Substitutions in a minibinder against a Flavobacteriaceae thioesterase

The target is a thioesterase, or possibly one domain of it, from unclassified Flavobacteriaceae.

Target sequence: MKSYNMTTEVLPEHIDALGHVNNIQYLYWVQYAAHNHWEALIQNIDKPLGVWVVRSHSITYKQAALMGDTLTLKTHVKQSRGVLSERIVEIFNAEQKLLAVCSTQWCYINPINQKPELIPDSILDLFE

Starting binder: QSIEDIIERLAELMEERLESLFDEQPFILDEDDREDLEDFLKQFRERMRKNAKSEEDIERAYEDFEDFIDEFVDWMEENDDDDDDRRRRFR

Predicted starting complex, target first:
Amino acid sequence: MKSYNMTTEVLPEHIDALGHVNNIQYLYWVQYAAHNHWEALIQNIDKPLGVWVVRSHSITYKQAALMGDTLTLKTHVKQSRGVLSERIVEIFNAEQKLLAVCSTQWCYINPINQKPELIPDSILDLFE
Amino acid sequence: QSIEDIIERLAELMEERLESLFDEQPFILDEDDREDLEDFLKQFRERMRKNAKSEEDIERAYEDFEDFIDEFVDWMEENDDDDDDRRRRFR
């Protein structure tokens, strides 16, 4: 399984009135990591590709992120079946403590007819 | 029972499942959907012929086909063009 790492920063705007990172912000980071990984995988592909649409997220919060932390977002595609792909995103702080883990079900959609489409073997090979 | 025989058996079951699907979902699926699904079945068959090396691989391919059918129908229900309320079509 190919994995992808990137970093981001916890900023004051991410902190809610209770002094915690807003739980929705973690889902933003999850989708941000997924987007960047996909863009990296396809950067040299010229042919038309399907688009990915989220069907579900399942996120577990383990430890709070602190203002000013540099976070590591680590992601990989765990499994792909038919039109669905399960992506894992793990969020770590600078001390390499796991803060959250998310499993996302992504559906591969033909953008012209707007219907689910089998994930091509060429795309499945990118995830390995 | 050879891998080829099992693949042929499951391809037949997939075809039967597809036919029953159109009996079950007459308001959701149309002839363009039938053509699309028949083409997808052809692709599933070719992937099994290329990639399956064991009965477990073939059983998994059938589960993937069933998951595909379920997701396809769910997607089409959520994006049904006969519903004038287009708010349900989100990306």
């Amino acid at each position: 399984m190919k994995s992808y790492n990137m970093t981001t920063e916890v900023l004051p705007e991410h902190i809610d009135a209770l002094g915690h990172v807003n739980n929705i912000q973690y889902l933003y980071w999850v989708q941000y990591a997924a987007h960047n990984h996909w863009e990296a995988l396809i950067q040299n592909i010229d042919k038309p590709l399907g688009v990915w649409v989220v069907r579900s997220h399942s996120i577990t919060y383990k430890q709070a992120a602190l203002m000013g932390d540099t976070l590591t977002l680590k992601t990989h595609v765990k499994q792909s079946r038919g039109v669905l792909s399960e992506r894992i995103v793990e969020i770590f702080n600078a001390e390499q403590k796991l803060l959250a883990v998310c499993s996302t079900q992504w559906c591969y959609i033909n953008p012209i007819n707007q219907k689910p489409e089998l994930i091509p073997d060429s795309i499945l090979d990118l995830f390995e | 029972q050879s891998i080829e025989d099992i693949i042929e058996r499951l391809a037949e079951l997939m075809e039967e499942r597809l036919e029953s699907l159109f009996d079950e979902q007459p308001f959701i699926l149309d002839e363009d959907d039938r053509e699309d699904l028949e083409d997808f079945l052809k692709q599933f068959r070719e992937r099994m012929r290329k990639n399956a090396k064991s009965e477990e691989d073939i059983e998994r391919a059938y589960e993937d086909f069933e998951d595909f059918i379920d997701e396809f129908v769910d997607w089409m229900e959520e994006n049904d063009d006969d519903d004038d309320d287009r708010r349900r079509r989100f990306r």

Every structure and every effect on binding described here is computed, not measured.

The first variant combines D32A, R60Y and W75Q in the binder. D32 grazes target K115, R60 sits near the like-charged R81, and W75 lies against V53, I109 and P116 while hydrogen bonding to the Q114 backbone. Predicted affinity turns out about unchanged, so the starting design remains the parent. Y60 rests on R81 and makes a backbone hydrogen bond with it, while Q75 loses V53 and Q114. Relief of repulsion may offset the loss of the large ring.

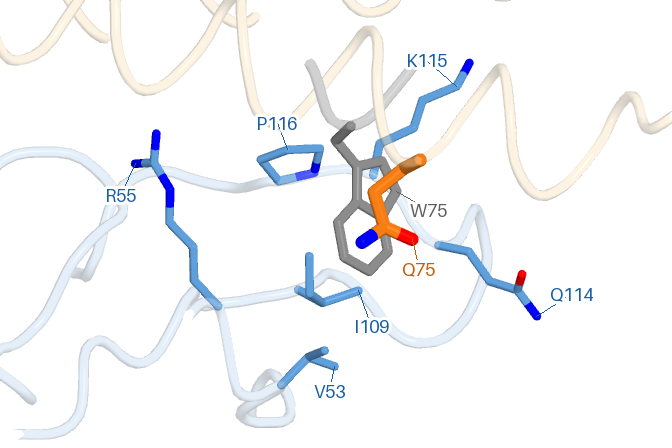
W75Q beside target V53, I109, Q114 and P116, with the old side chain gray, the new one orange and target residues blue. Each close-up shows one of several predicted models, with close polar atoms joined by dashes; only those that persist from model to model count as bonds in the text.

Next come R60E, F68Y and F72D. Binder R60 neighbors target R81, F68 rests on V83, and F72 on K115 and P116. The predicted result is a large loss relative to the parent, with no reliable placement of the binder. Putting a hydroxyl and a charge into greasy contacts could be costly, though no single substitution can be blamed.

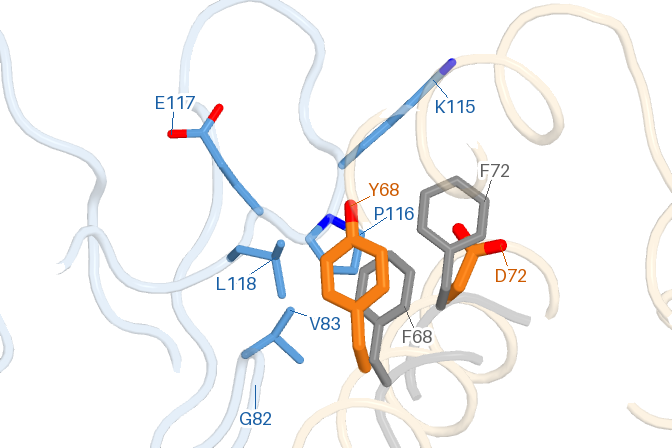
F68Y and F72D, overlaid on the parent's pose, near target V83, K115 and P116.

D36N, R60K and E71Y alter the binder's D36 salt bridge to target K115, the position beside R81, and E71, which pairs with R55 and lies against V83, L84 and C107. The binder ends up binding worse in the prediction, and its position is uncertain. Both acids are neutralized and tyrosine may be too bulky, but these effects cannot be separated.

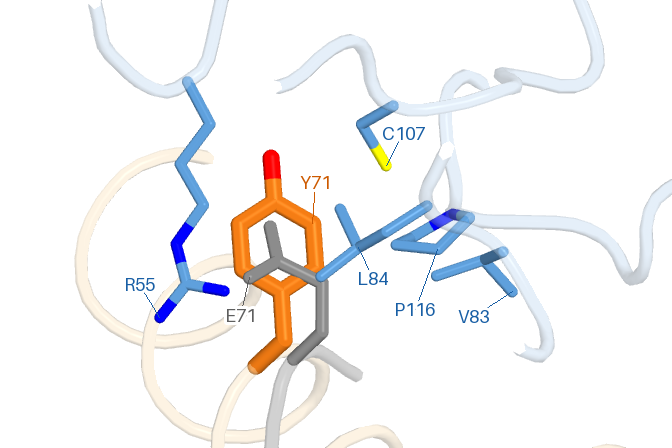
E71Y with target R55, V83, L84 and C107.

Another variant carries E71Q, M76W and R91H. Binder E71 has the contacts just described, M76 leans on target K115, and R91 brushes V53. The predicted outcome is a large loss of affinity. Without a dependable model of the complex, crowding by tryptophan and a polar amide left against nonpolar residues are only guesses.

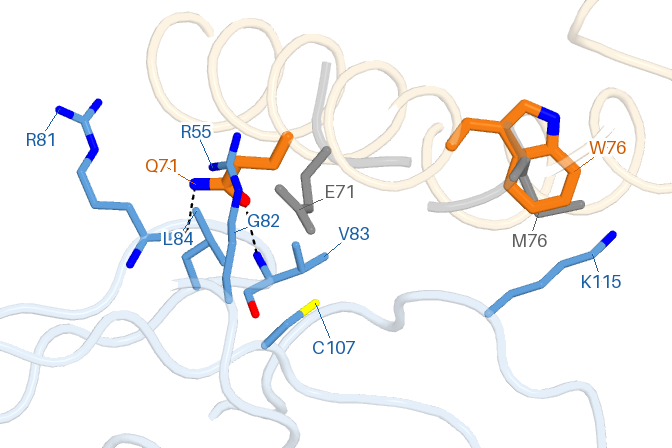
E71Q and M76W near target R55, V83, L84, C107 and K115.

R47Q alone changes a second-helix arginine that hydrogen bonds to the target's I119 backbone and forms a salt bridge with D121. Computed affinity comes out lower, and the binder has no well-defined position. A positive charge near D121 probably helps anchor this helix.

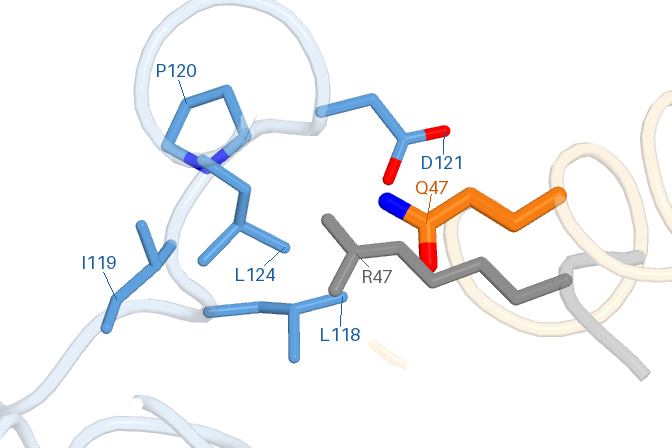
R47Q beside target L118, I119 and D121.

K50R changes a binder lysine with no persistent target contact. The prediction is parity with the parent, which is kept. R50 only skims target D121, apparently too little to matter.

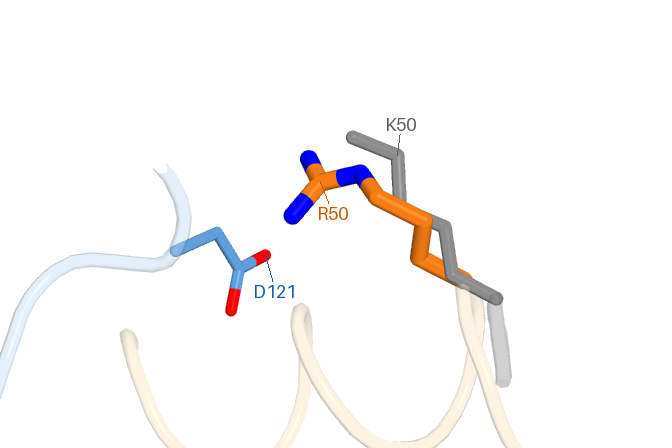
K50R and target D121.

R47Q returns alongside E12R and R91N. Binder E12 has no lasting contact, R91 brushes target V53, and R47 engages I119 and D121. This binder is expected to bind worse, and again cannot be placed reliably. R47Q alone could account for that, and the other substitutions do not rescue it.

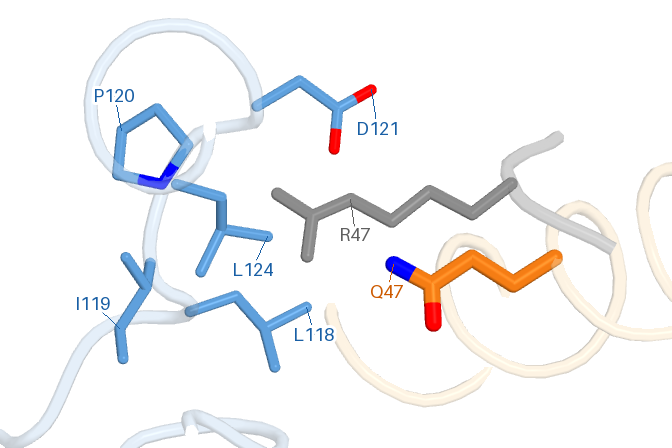
R47Q near target I119, P120 and D121.

F40Q, R47Q and N51R all fall on the binder's second helix. F40 covers target E117 and L118, R47 engages I119 and D121, and N51 has no regular partner. The predicted outcome is a large gain of affinity, and this variant becomes the parent.

Q40 stays against E117 and hydrogen bonds to the L118 backbone. Q47 rests on L118 and hydrogen bonds to D121 and the I119 backbone. R51 lies along L124 and forms salt bridges with D121, D125 and E128. My reading is that the positive charge has moved a helical turn along, where it reaches more of the acidic patch and makes glutamine acceptable at 47. Neither F40Q nor N51R is tested alone, so the credit belongs to the combination.

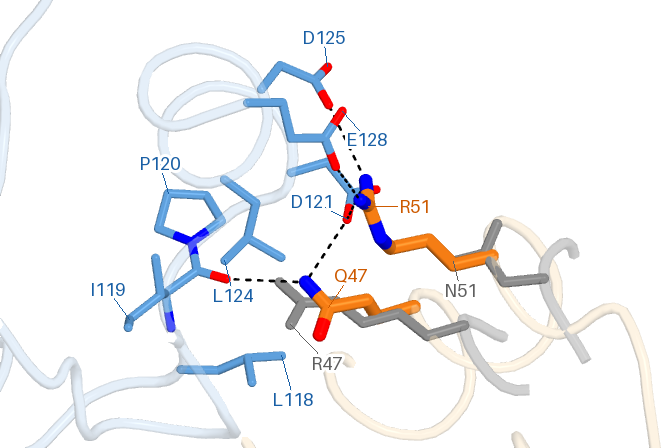
R47Q and N51R with target I119, D121, L124, D125 and E128.

F68L replaces a binder ring that now contacts both V83 and P116 of the target. Predicted affinity turns out much lower. L68 keeps V83 but trades P116 for L118, while binder D36 loses K115 and F44 loses G82. Leucine is hydrophobic too, so the ring's size and shape probably matter for seating the binder.

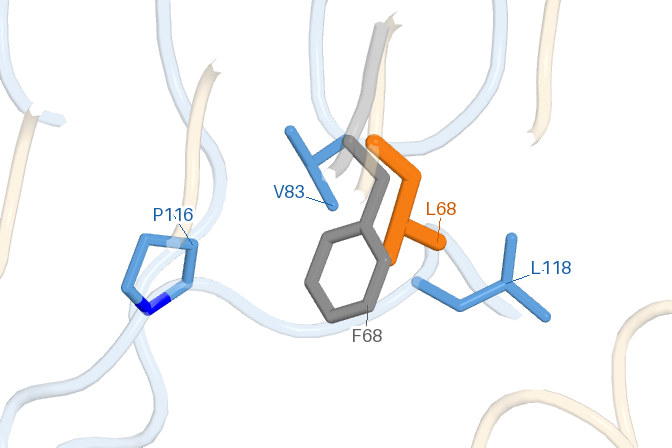
F68L among target V83, P116 and L118.

E71L replaces the third-helix glutamate that pairs with target R55 and lies against V83, L84 and C107. The result is a predicted gain over the parent, and the substitution is carried forward. L71 gives up the salt bridge but keeps all those neighbors and adds P116. The site is largely nonpolar, so a compact hydrocarbon plausibly suits it better than a charge. The earlier tyrosine and glutamine, though tested with other changes, suggest that removing the charge is not enough.

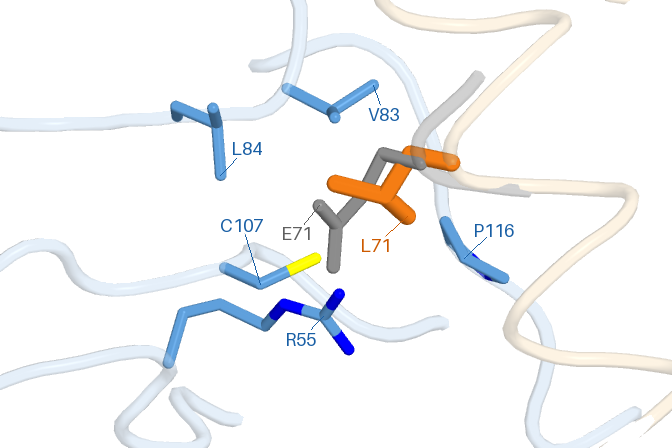
E71L surrounded by target R55, V83, L84, C107 and P116.

I3V, D67Q and F90R change binder residues that have no consistent target contact in this parent. The binder ends up with weaker predicted binding. Q67 reaches target L84 and binder R60 gains a backbone hydrogen bond with R81, while V3 and R90 stay clear. These contacts do not explain the loss.

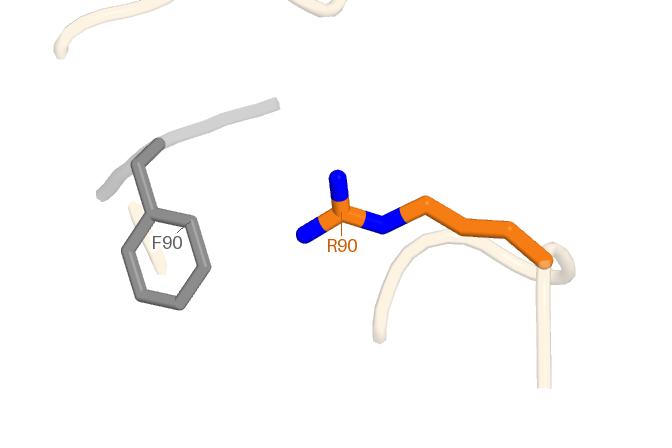
F90R, with the parent overlaid on the variant's pose and no target residue close enough to draw.

The next set is Q47N, R51W and E78F. Binder Q47 holds target L118, I119 and D121, R51 meets L124 and the acidic patch, and E78 has by now no stable contact. The predicted outcome is a large loss of affinity, and the binder shifts. N47 hardly reaches D121, W51 lies against R81 and L124 without the salt bridges, and F78 finds no partner. Shortening one side chain and removing the other's charge probably loosens the second helix, though neither effect is isolated.

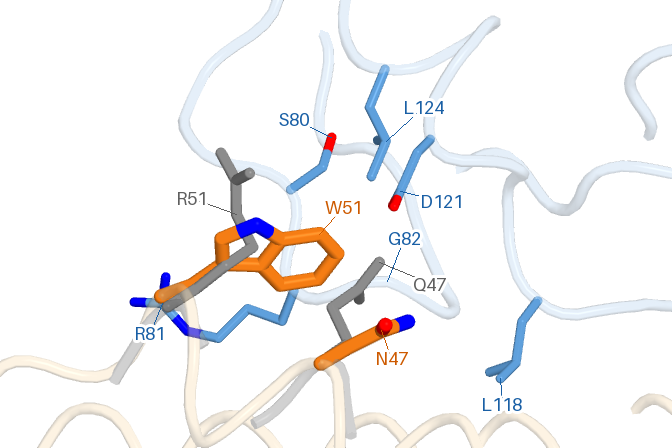
Q47N and R51W, with the parent overlaid on the variant's pose, near target R81, L118, D121 and L124.

F68A removes the binder ring lying on target V83 and P116. Modelled affinity is far lower. Alanine scarcely meets V83, and the binder's D36, F44 and Q47 lose interactions with K115, G82 and D121, respectively. As with leucine, the disturbance spreads to the second helix, suggesting that F68 supports the wider interface.

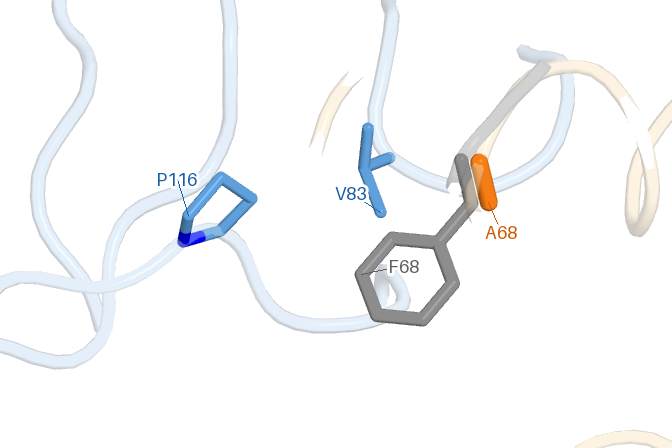
F68A with target V83 and P116.

R86W changes a residue in the binder's tail with no sustained target contact. The prediction is a tie, and the parent stays. Tryptophan finds no lasting partner either, which probably explains the indifference.

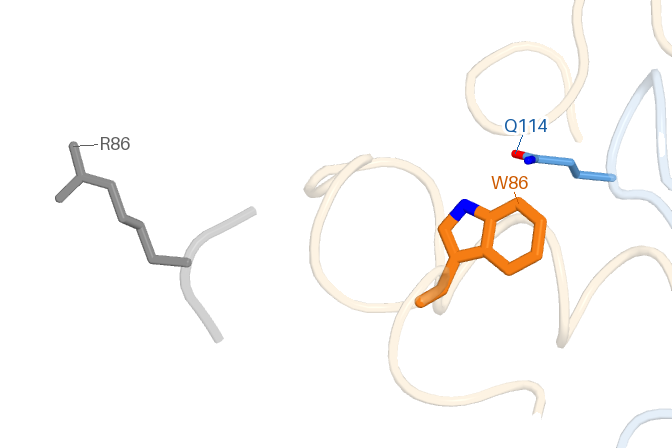
R86W near target Q114, with the parent overlaid on the variant's pose.

M76V shortens the binder side chain leaning on target K115. The binder is expected to bind about as well as before, so methionine stays. V76 no longer reaches K115 and binder L71 loses V83, so those contacts seem dispensable here.

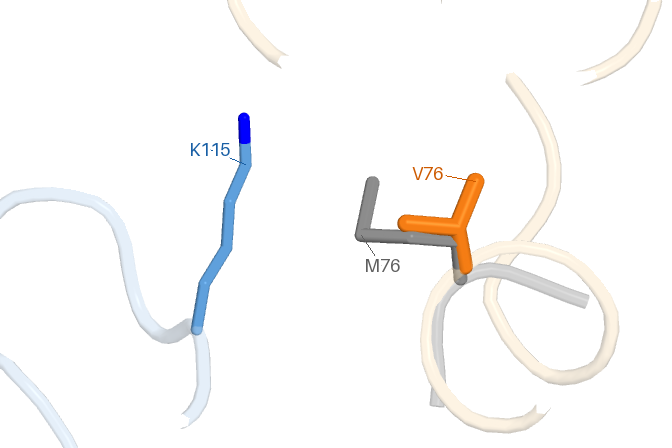
M76V and target K115.

F90R is tried alone, at a tail position with no regular target contact. The predicted outcome is a loss of affinity. R90 also stays off the target, so contacts offer no explanation, but this substitution could account for the earlier loss alongside I3V and D67Q.

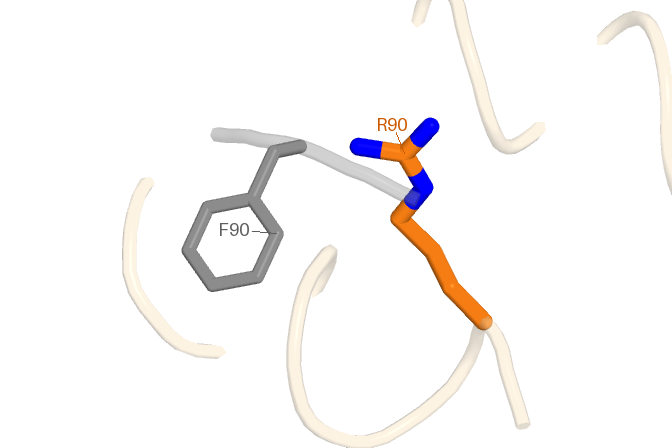
The single substitution F90R, with the parent overlaid on the variant's pose and no target residue within drawing range.

The best design carries F40Q, R47Q, N51R and E71L. It has a confidently modelled interface and is predicted to bind far better than the starting binder.

Final binder: QSIEDIIERLAELMEERLESLFDEQPFILDEDDREDLEDQLKQFREQMRKRAKSEEDIERAYEDFEDFIDLFVDWMEENDDDDDDRRRRFR

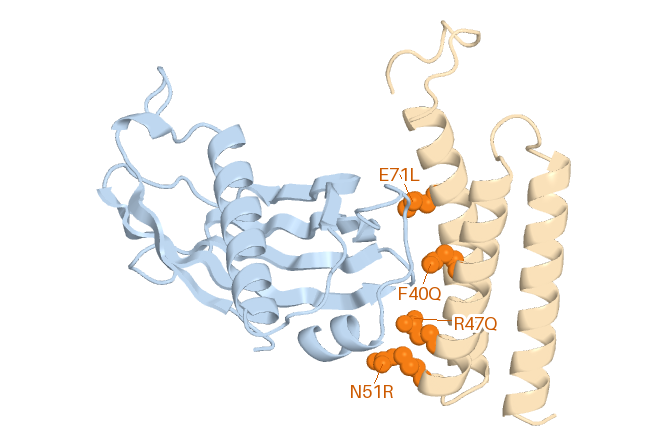
The final complex, with the target pale blue, the binder pale orange and the substituted side chains as orange spheres.

The predictions favor a hydrophobic center on the binder's third helix, with phenylalanine at 68 against target V83 and P116, and leucine at 71 against V83, L84, C107 and P116. Binder F44, F72 and W75 extend that surface, although their individual contributions are untested. On the second helix, the favored combination is glutamines at 40 and 47, hydrogen bonding to the target backbone at L118 and I119, with arginine at 51 facing D121, D125 and E128. Binder acids at 33 and 36 pair with target K115, and those at 63 and 64 with R81. The predictions argue against shrinking F68, leaving target D121 without a positive partner, or putting arginine at binder position 90, while the conservative change at 50, valine at 76 and tryptophan at 86 make little difference.